A two-helix minibinder for a phage tail assembly chaperone

The starting design is a 78-residue minibinder that lays two helices against phage tail assembly chaperone G from Streptococcus, or possibly one domain of it. All structures and effects on binding here come from computer prediction, and none has been measured.

Target: MSKLKITIKNKYGEEEVRRSKEITARDYRDFLVLRKKTESEEVDAVEVFDLELEFIVGLFEDVTVDELLDYTDYRQIYEIYLKVYEHLVGGGSDDEEGKK

Starting binder: SDELVDANMIVKFKMWLTMQAIRRIERQMREIRASGGANNGEERLAELERLLSANEERYAELQAEWLRIFDLWRAAQQ

Predicted starting complex, target first:
């Protein structure tokens, strides 16, 4: 099954595990769109961060942007991005190998 | 480990900075070409082409570094 697990913090500072929706070809396509926009356009760092964050949140039914921004530090959010990247690349896309 | 996450994050930020420089250089080149290359246009384009090539080479080096650190992080997740 194509599901991903991440760890986030709740408002009490406690770690919780969240499971993604079924990760589909549409999610992979959305990832490619994200990369195109953040790599091909003149976008500022805040916009890049917001775009990446919205993509991550969209993989889950029970994770919100405010929840991540308010309770999870930036390093932990970046580690979530790495887990998402690993999951999508391990799903068989050549484009996600480190050649690019 | 937290150290690998931090290192990878820094490299990704450097990649972003380098790509923004590439886009800025490309825009400047388009503007010079659109103006018909008036007044030193060919000299300015040649310098911008050199800077573009240098930034593209740096971007490729940063991508390789990002991948190496990513692979180390992935191995540590065992």

The binder's first helix runs from the target's Arg75 and Tyr78 to an acidic loop spanning target residues 40 to 44. Its second helix sets Trp66, Phe70 and Trp73 against the target helix bearing Leu82 and Tyr85. Each step makes three substitutions in the running best binder, so their individual effects cannot be separated.

1. What happens with glutamine in place of Asp2, serine in place of Arg23 and alanine in place of Trp73? Prediction: binding is much weaker, and the model cannot place the binder reliably. In the starting design, Trp73 hydrogen-bonds to the target's Glu79 and rests against Leu82, Lys83 and Glu86, while Arg23 bonds to backbone by the acidic loop. The short replacements probably reach neither patch.

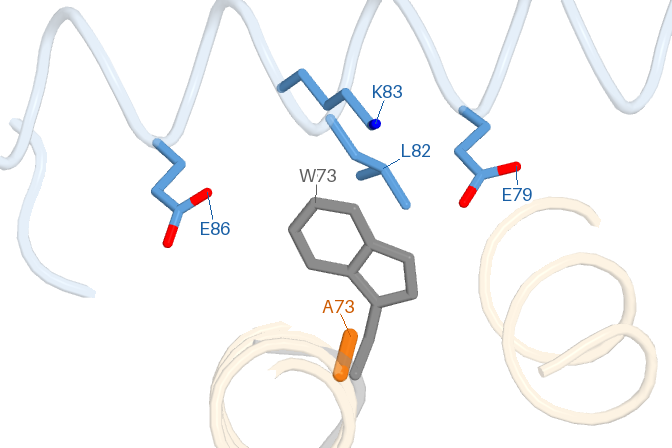
Alanine in place of Trp73 near Glu79, Leu82, Lys83 and Glu86, overlaid on the earlier pose, with the old side chain gray, the new one orange and target residues blue. These views use one predicted model apiece and draw its polar contacts as dashes; only those that persist from model to model count as bonds in the text.

2. How about glutamate in place of Arg24, tyrosine in place of Trp73 and lysine in place of Gln77? Prediction: the modelled interface deteriorates sharply, leaving the pose uncertain. Arg24 and Gln77 only graze the target. Tyrosine may not reproduce Trp73's broad surface and hydrogen bond, and Glu24 brings negative charge toward the target's Glu42.

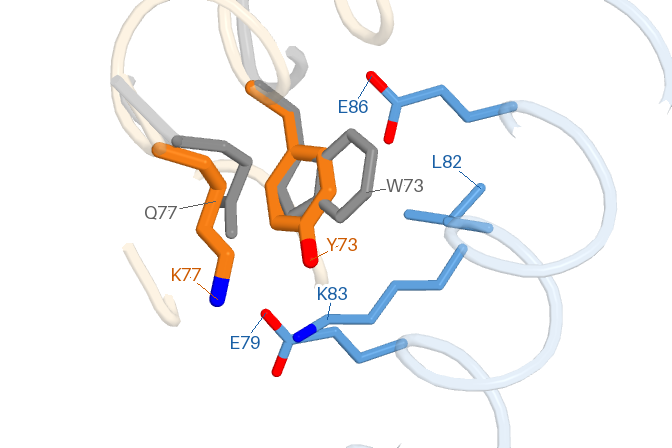
Tyrosine and lysine in place of Trp73 and Gln77 near Glu79, Leu82 and Lys83, overlaid on the earlier pose.

3. What comes of serine in place of Asp6, phenylalanine in place of Leu67 and tyrosine in place of Arg74? Prediction: far weaker binding, with no dependable pose. Serine cannot keep Asp6's salt bridge to the target's Arg75, and tyrosine removes a positive charge beside its Glu86. Either loss could matter, whereas Leu67 has no regular target partner.

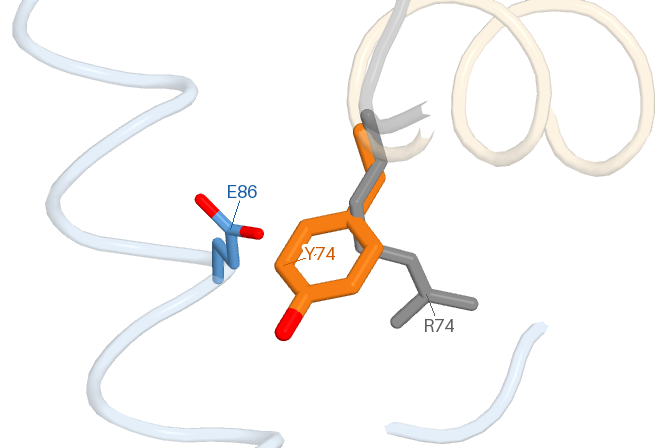
Tyrosine in place of Arg74 near Glu86, overlaid on the earlier pose.

4. What about valine in place of Met9, tyrosine in place of Met19 and proline in place of Leu67? Prediction: binding weakens greatly, and no clear arrangement emerges. Valine has less reach than Met9, which lies against the target's Tyr74 and Tyr78, and tyrosine adds bulk by its Glu39. Proline, lacking a backbone NH, may also disrupt the second helix.

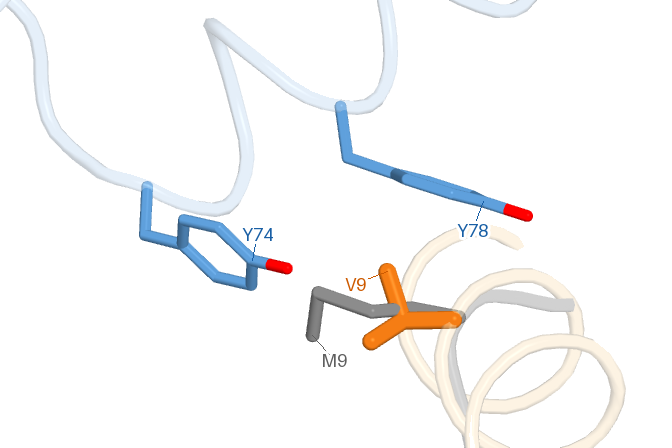
Valine in place of Met9 near Tyr74 and Tyr78, overlaid on the earlier pose.

5. What follows from phenylalanine in place of Met9, lysine in place of Met19 and glutamate in place of Gln63? Prediction: the modelled interface improves, and this becomes the running best. Phe9 meets the target's Tyr78 ring, though no longer Tyr74. Lys19 keeps methionine's contact with the target's Glu39 and adds a complementary charge, while the binder's Tyr59 gains a hydrogen bond to that glutamate. These gains plausibly outweigh a lost backbone bond from Asn8 to Tyr78. Glu63 stays off the interface.

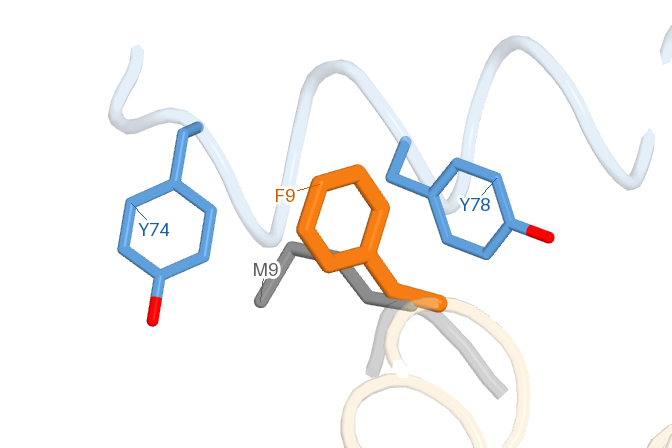
Phenylalanine in place of Met9 beside Tyr74 and Tyr78.

6. What happens with arginine in place of Asn8 and phenylalanine in place of both Lys19 and Gln78? Prediction: much weaker binding, without a trustworthy pose. Compact Asn8 hydrogen-bonds to the target's Tyr78, where arginine may be too long, and Phe19 removes the positive charge beside its Glu39. The binder's Gln78 has no lasting contact to lose.

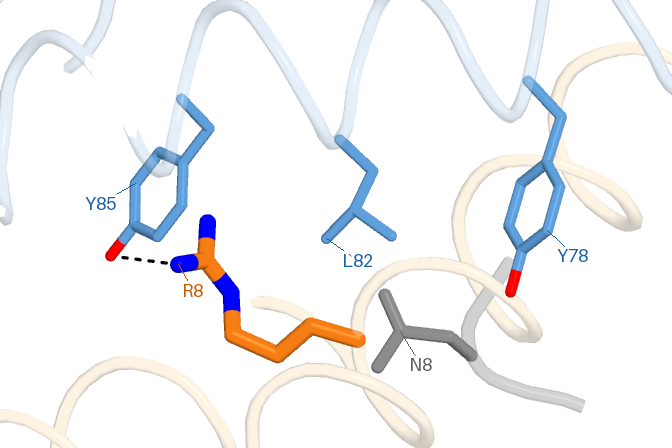
Arginine in place of Asn8 near Tyr78, Leu82 and Tyr85.

7. How does the binder fare with tyrosine in place of Phe9, isoleucine in place of Trp73 and leucine in place of Arg74? Prediction: the modelled interface deteriorates severely, and the placement becomes unclear. Isoleucine cannot donate Trp73's hydrogen bond to the target's Glu79, and leucine offers its Glu86 no charge. These look costlier than an added hydroxyl at position 9.

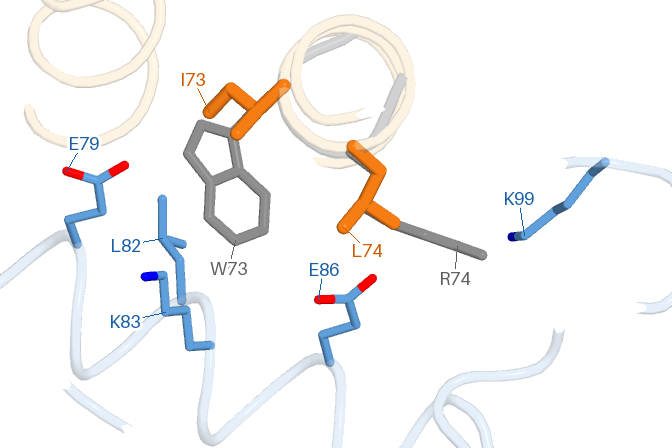
Isoleucine and leucine in place of Trp73 and Arg74 near Glu79, Leu82 and Glu86, overlaid on the earlier pose.

8. What about glutamate in place of Asp6, glutamine in place of Phe9 and lysine in place of Arg27? Prediction: binding falls steeply, with the pose in doubt. Glutamine removes the ring lying against the target's Tyr78. The other substitutions preserve charge but alter reach, possibly straining the salt bridges from Asp6 to the target's Arg75 and from Arg27 to its Glu41.

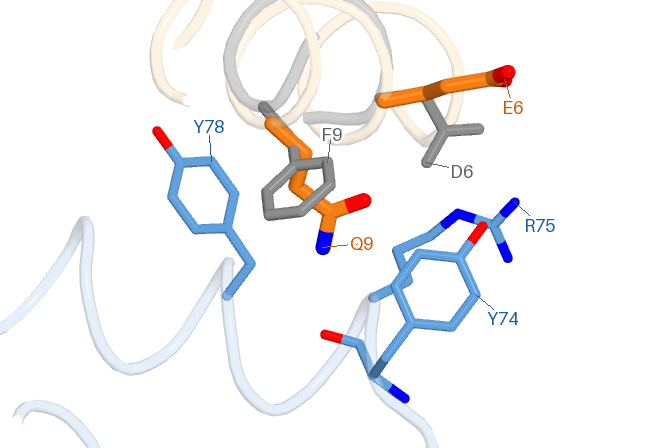
Glutamine and glutamate in place of Phe9 and Asp6 near Tyr74, Arg75 and Tyr78, overlaid on the earlier pose.

9. What comes of glutamate in place of Gln20, lysine in place of Arg23 and histidine in place of Arg74? Prediction: far weaker binding and no settled pose. Gln20 and Arg23 hydrogen-bond to the target's backbone at Ser40 and Glu39, respectively. Glutamate cannot donate such a bond and is probably repelled by the acidic loop, while mostly neutral histidine offers the target's Glu86 less attraction.

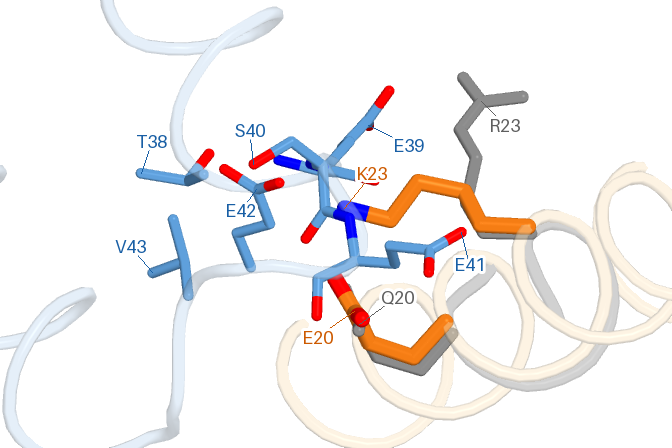
Lysine and glutamate in place of Arg23 and Gln20 near Glu39, Ser40 and Glu41, overlaid on the earlier pose.

10. How about glutamate in place of Asp2, threonine in place of Asp6 and tryptophan in place of Phe70? Prediction: the modelled interface deteriorates greatly, with no reliable placement. Both aspartates meet the target's Arg75, and threonine cannot keep Asp6's salt bridge. Tryptophan may also crowd the target's Tyr85 and Glu86, where Phe70 rests.

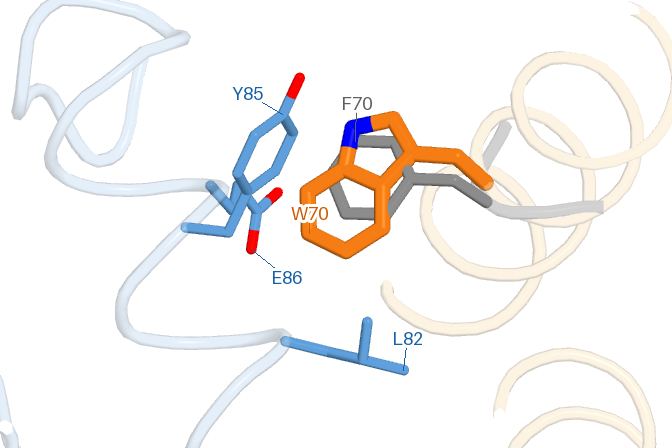
Tryptophan in place of Phe70 near Leu82, Tyr85 and Glu86, overlaid on the earlier pose.

11. What happens with glycine in place of Gln20, lysine in place of Arg23 and asparagine in place of Gln78? Prediction: binding is much weaker. Gly20 loses touch with the target, and Lys23 lies against its Ser40 and Glu41 without bonding to Glu39, so two hydrogen bonds to backbone vanish. Glycine may loosen the helix too. Asn78 remains outside the interface.

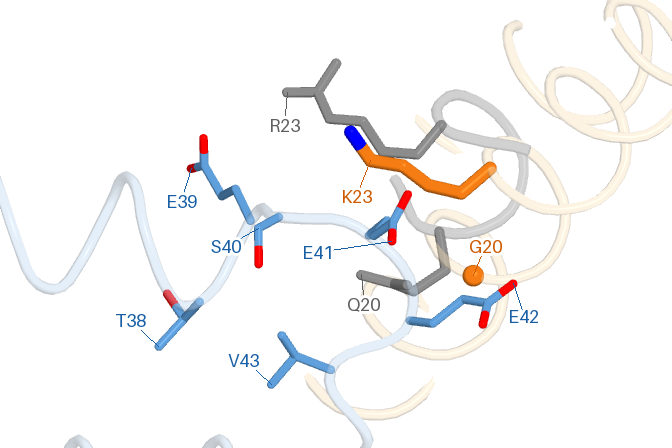
Lysine and glycine in place of Arg23 and Gln20 near Glu39, Ser40 and Glu41.

12. What follows from tyrosine in place of Lys12 and lysine in place of both Gln20 and Leu51? Prediction: binding is stronger, and all three carry forward into the running best. Tyr12 trades a salt bridge with the target's Glu52 for a hydrogen bond and sets a ring against its Tyr78 and Tyr81. Lys20 bonds to the target's backbone at Glu41 and Val43 instead of Ser40, its charge probably suiting the acidic loop. At the target's Glu39, Arg23 switches from a backbone bond to a salt bridge, and Tyr59 lets go. Lys51 makes no consistent contact.

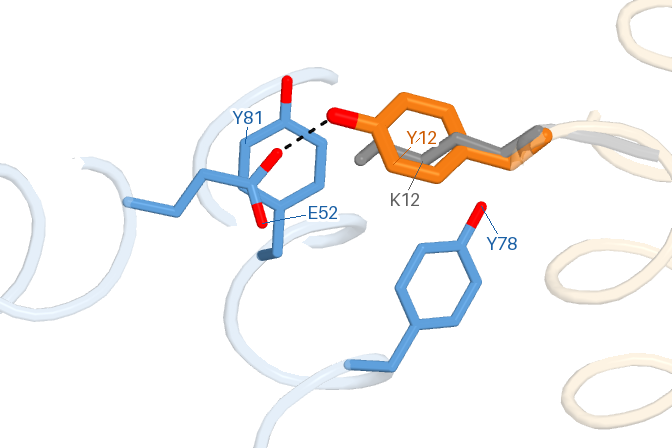
Tyrosine in place of Lys12 beside Glu52, Tyr78 and Tyr81.

13. How does the binder fare with leucine in place of Val5, isoleucine in place of Asn8 and leucine in place of Trp16? Prediction: the modelled interface deteriorates sharply. Leu5 keeps valine's neighbors, but Ile8 cannot hydrogen-bond to the target's Tyr78. Leu16 still touches the target's Thr38 and Val48, yet loses tryptophan's bond to the Thr38 backbone and its contacts with Asp44 and Ala45. Greasy contact alone seems a poor replacement.

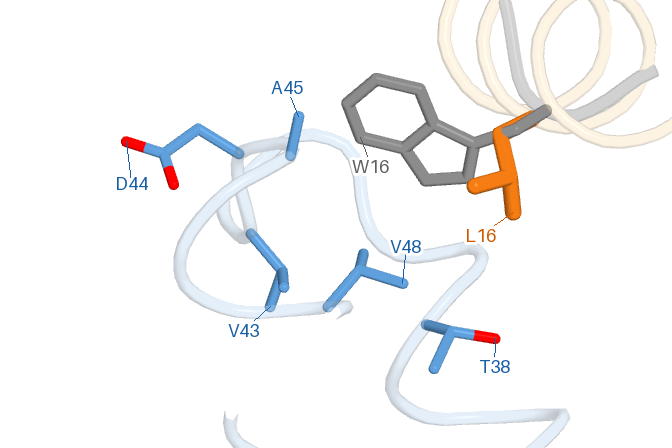
Leucine in place of Trp16 near Thr38, Asp44, Ala45 and Val48.

14. What about isoleucine in place of Val5, arginine in place of Tyr12 and phenylalanine in place of Trp66? Prediction: weaker binding. Ile5 keeps the same partners, and Arg12 forms a salt bridge with the target's Glu52 and a hydrogen bond to its Tyr81. Phe66, however, retains only the target's Tyr85, losing Leu82 and the hydrogen bond to Tyr78. That may be the main cost, along with Trp73's lost bond to Glu79.

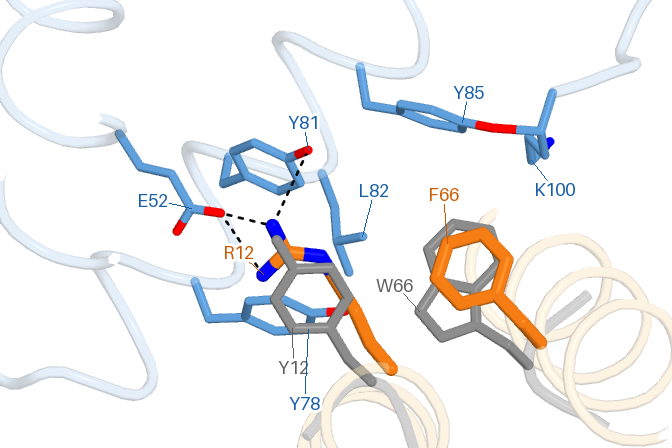
Arginine and phenylalanine in place of Tyr12 and Trp66 near Glu52, Tyr78, Tyr81, Leu82 and Tyr85.

15. What comes of arginine in place of Phe9, asparagine in place of Lys19 and histidine in place of Arg23? Prediction: the modelled interface deteriorates. Arg9 touches the target's Tyr74 and Tyr78, as Phe9 does in the running best. Asn19 and His23 both bond to the backbone of the target's Glu39, but its salt bridge disappears. Removing two positive charges here probably outweighs the new bonds.

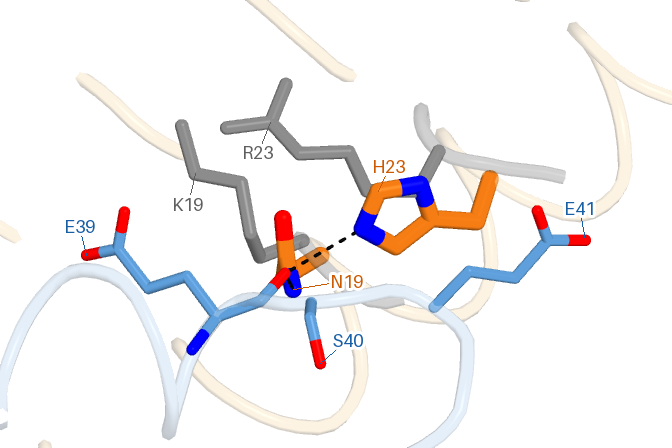
Histidine and asparagine in place of Arg23 and Lys19 near Glu39, Ser40 and Glu41.

16. What happens with arginine in place of Trp16, glutamate in place of Lys19 and tyrosine in place of Lys20? Prediction: far weaker binding, with no convincing pose. Trp16's ring no longer covers the target's Ala45 and Val48, Glu19 likely repels its Glu39, and tyrosine is unlikely to match Lys20's two backbone bonds.

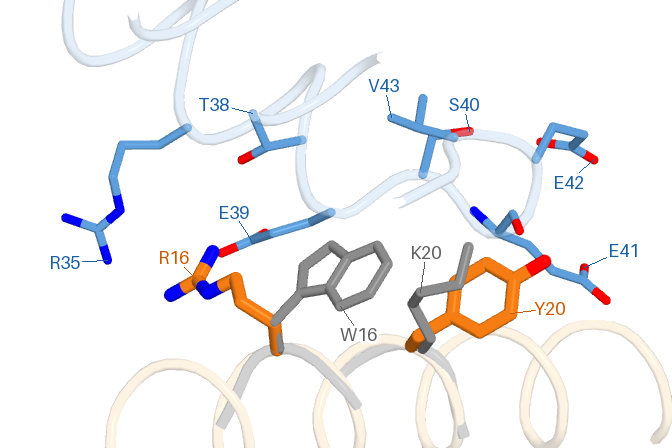
Tyrosine and arginine in place of Lys20 and Trp16 near Thr38, Glu41 and Val43, overlaid on the earlier pose.

The overall best comes from step 12, combining Phe9, Tyr12, Lys19, Lys20, Lys51 and Glu63. Its modelled interface is confident, and its predicted binding is much stronger than the starting design's.

Final binder: SDELVDANFIVYFKMWLTKKAIRRIERQMREIRASGGANNGEERLAELERKLSANEERYAELEAEWLRIFDLWRAAQQ

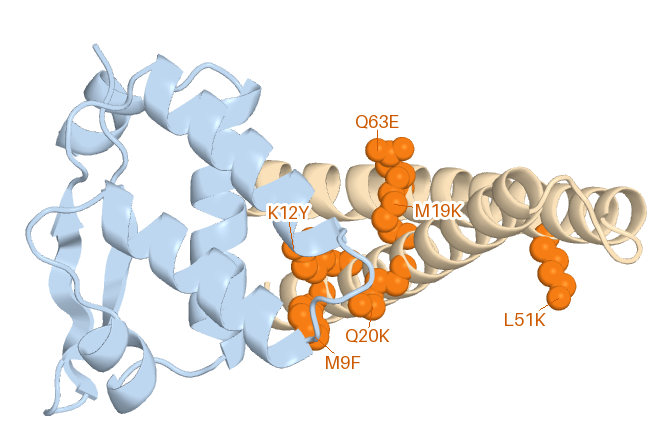
The final complex, with the target pale blue, the binder pale orange and side chains that differ from the start as orange spheres.

Bearing in mind that no substitution is tested alone, the predictions favor aromatic rings against the target's tyrosine-rich helix: Phe9 and Tyr12 around Tyr78, and Trp66, Phe70 and Trp73 along Leu82. They favor side chains that both pack and hydrogen-bond, including Asn8, Tyr12 and the tryptophans at binder positions 16, 66 and 73.

They also favor matched charges: Lys19, Lys20, Arg23 and Arg27 along the target's Glu39 and acidic loop, Asp2 and Asp6 at its Arg75, and Arg74 at its Glu86. The changes to avoid, by these predictions, are shrinking the tryptophans, bringing acids toward the loop, stripping out those charges, and putting proline or glycine within the helices.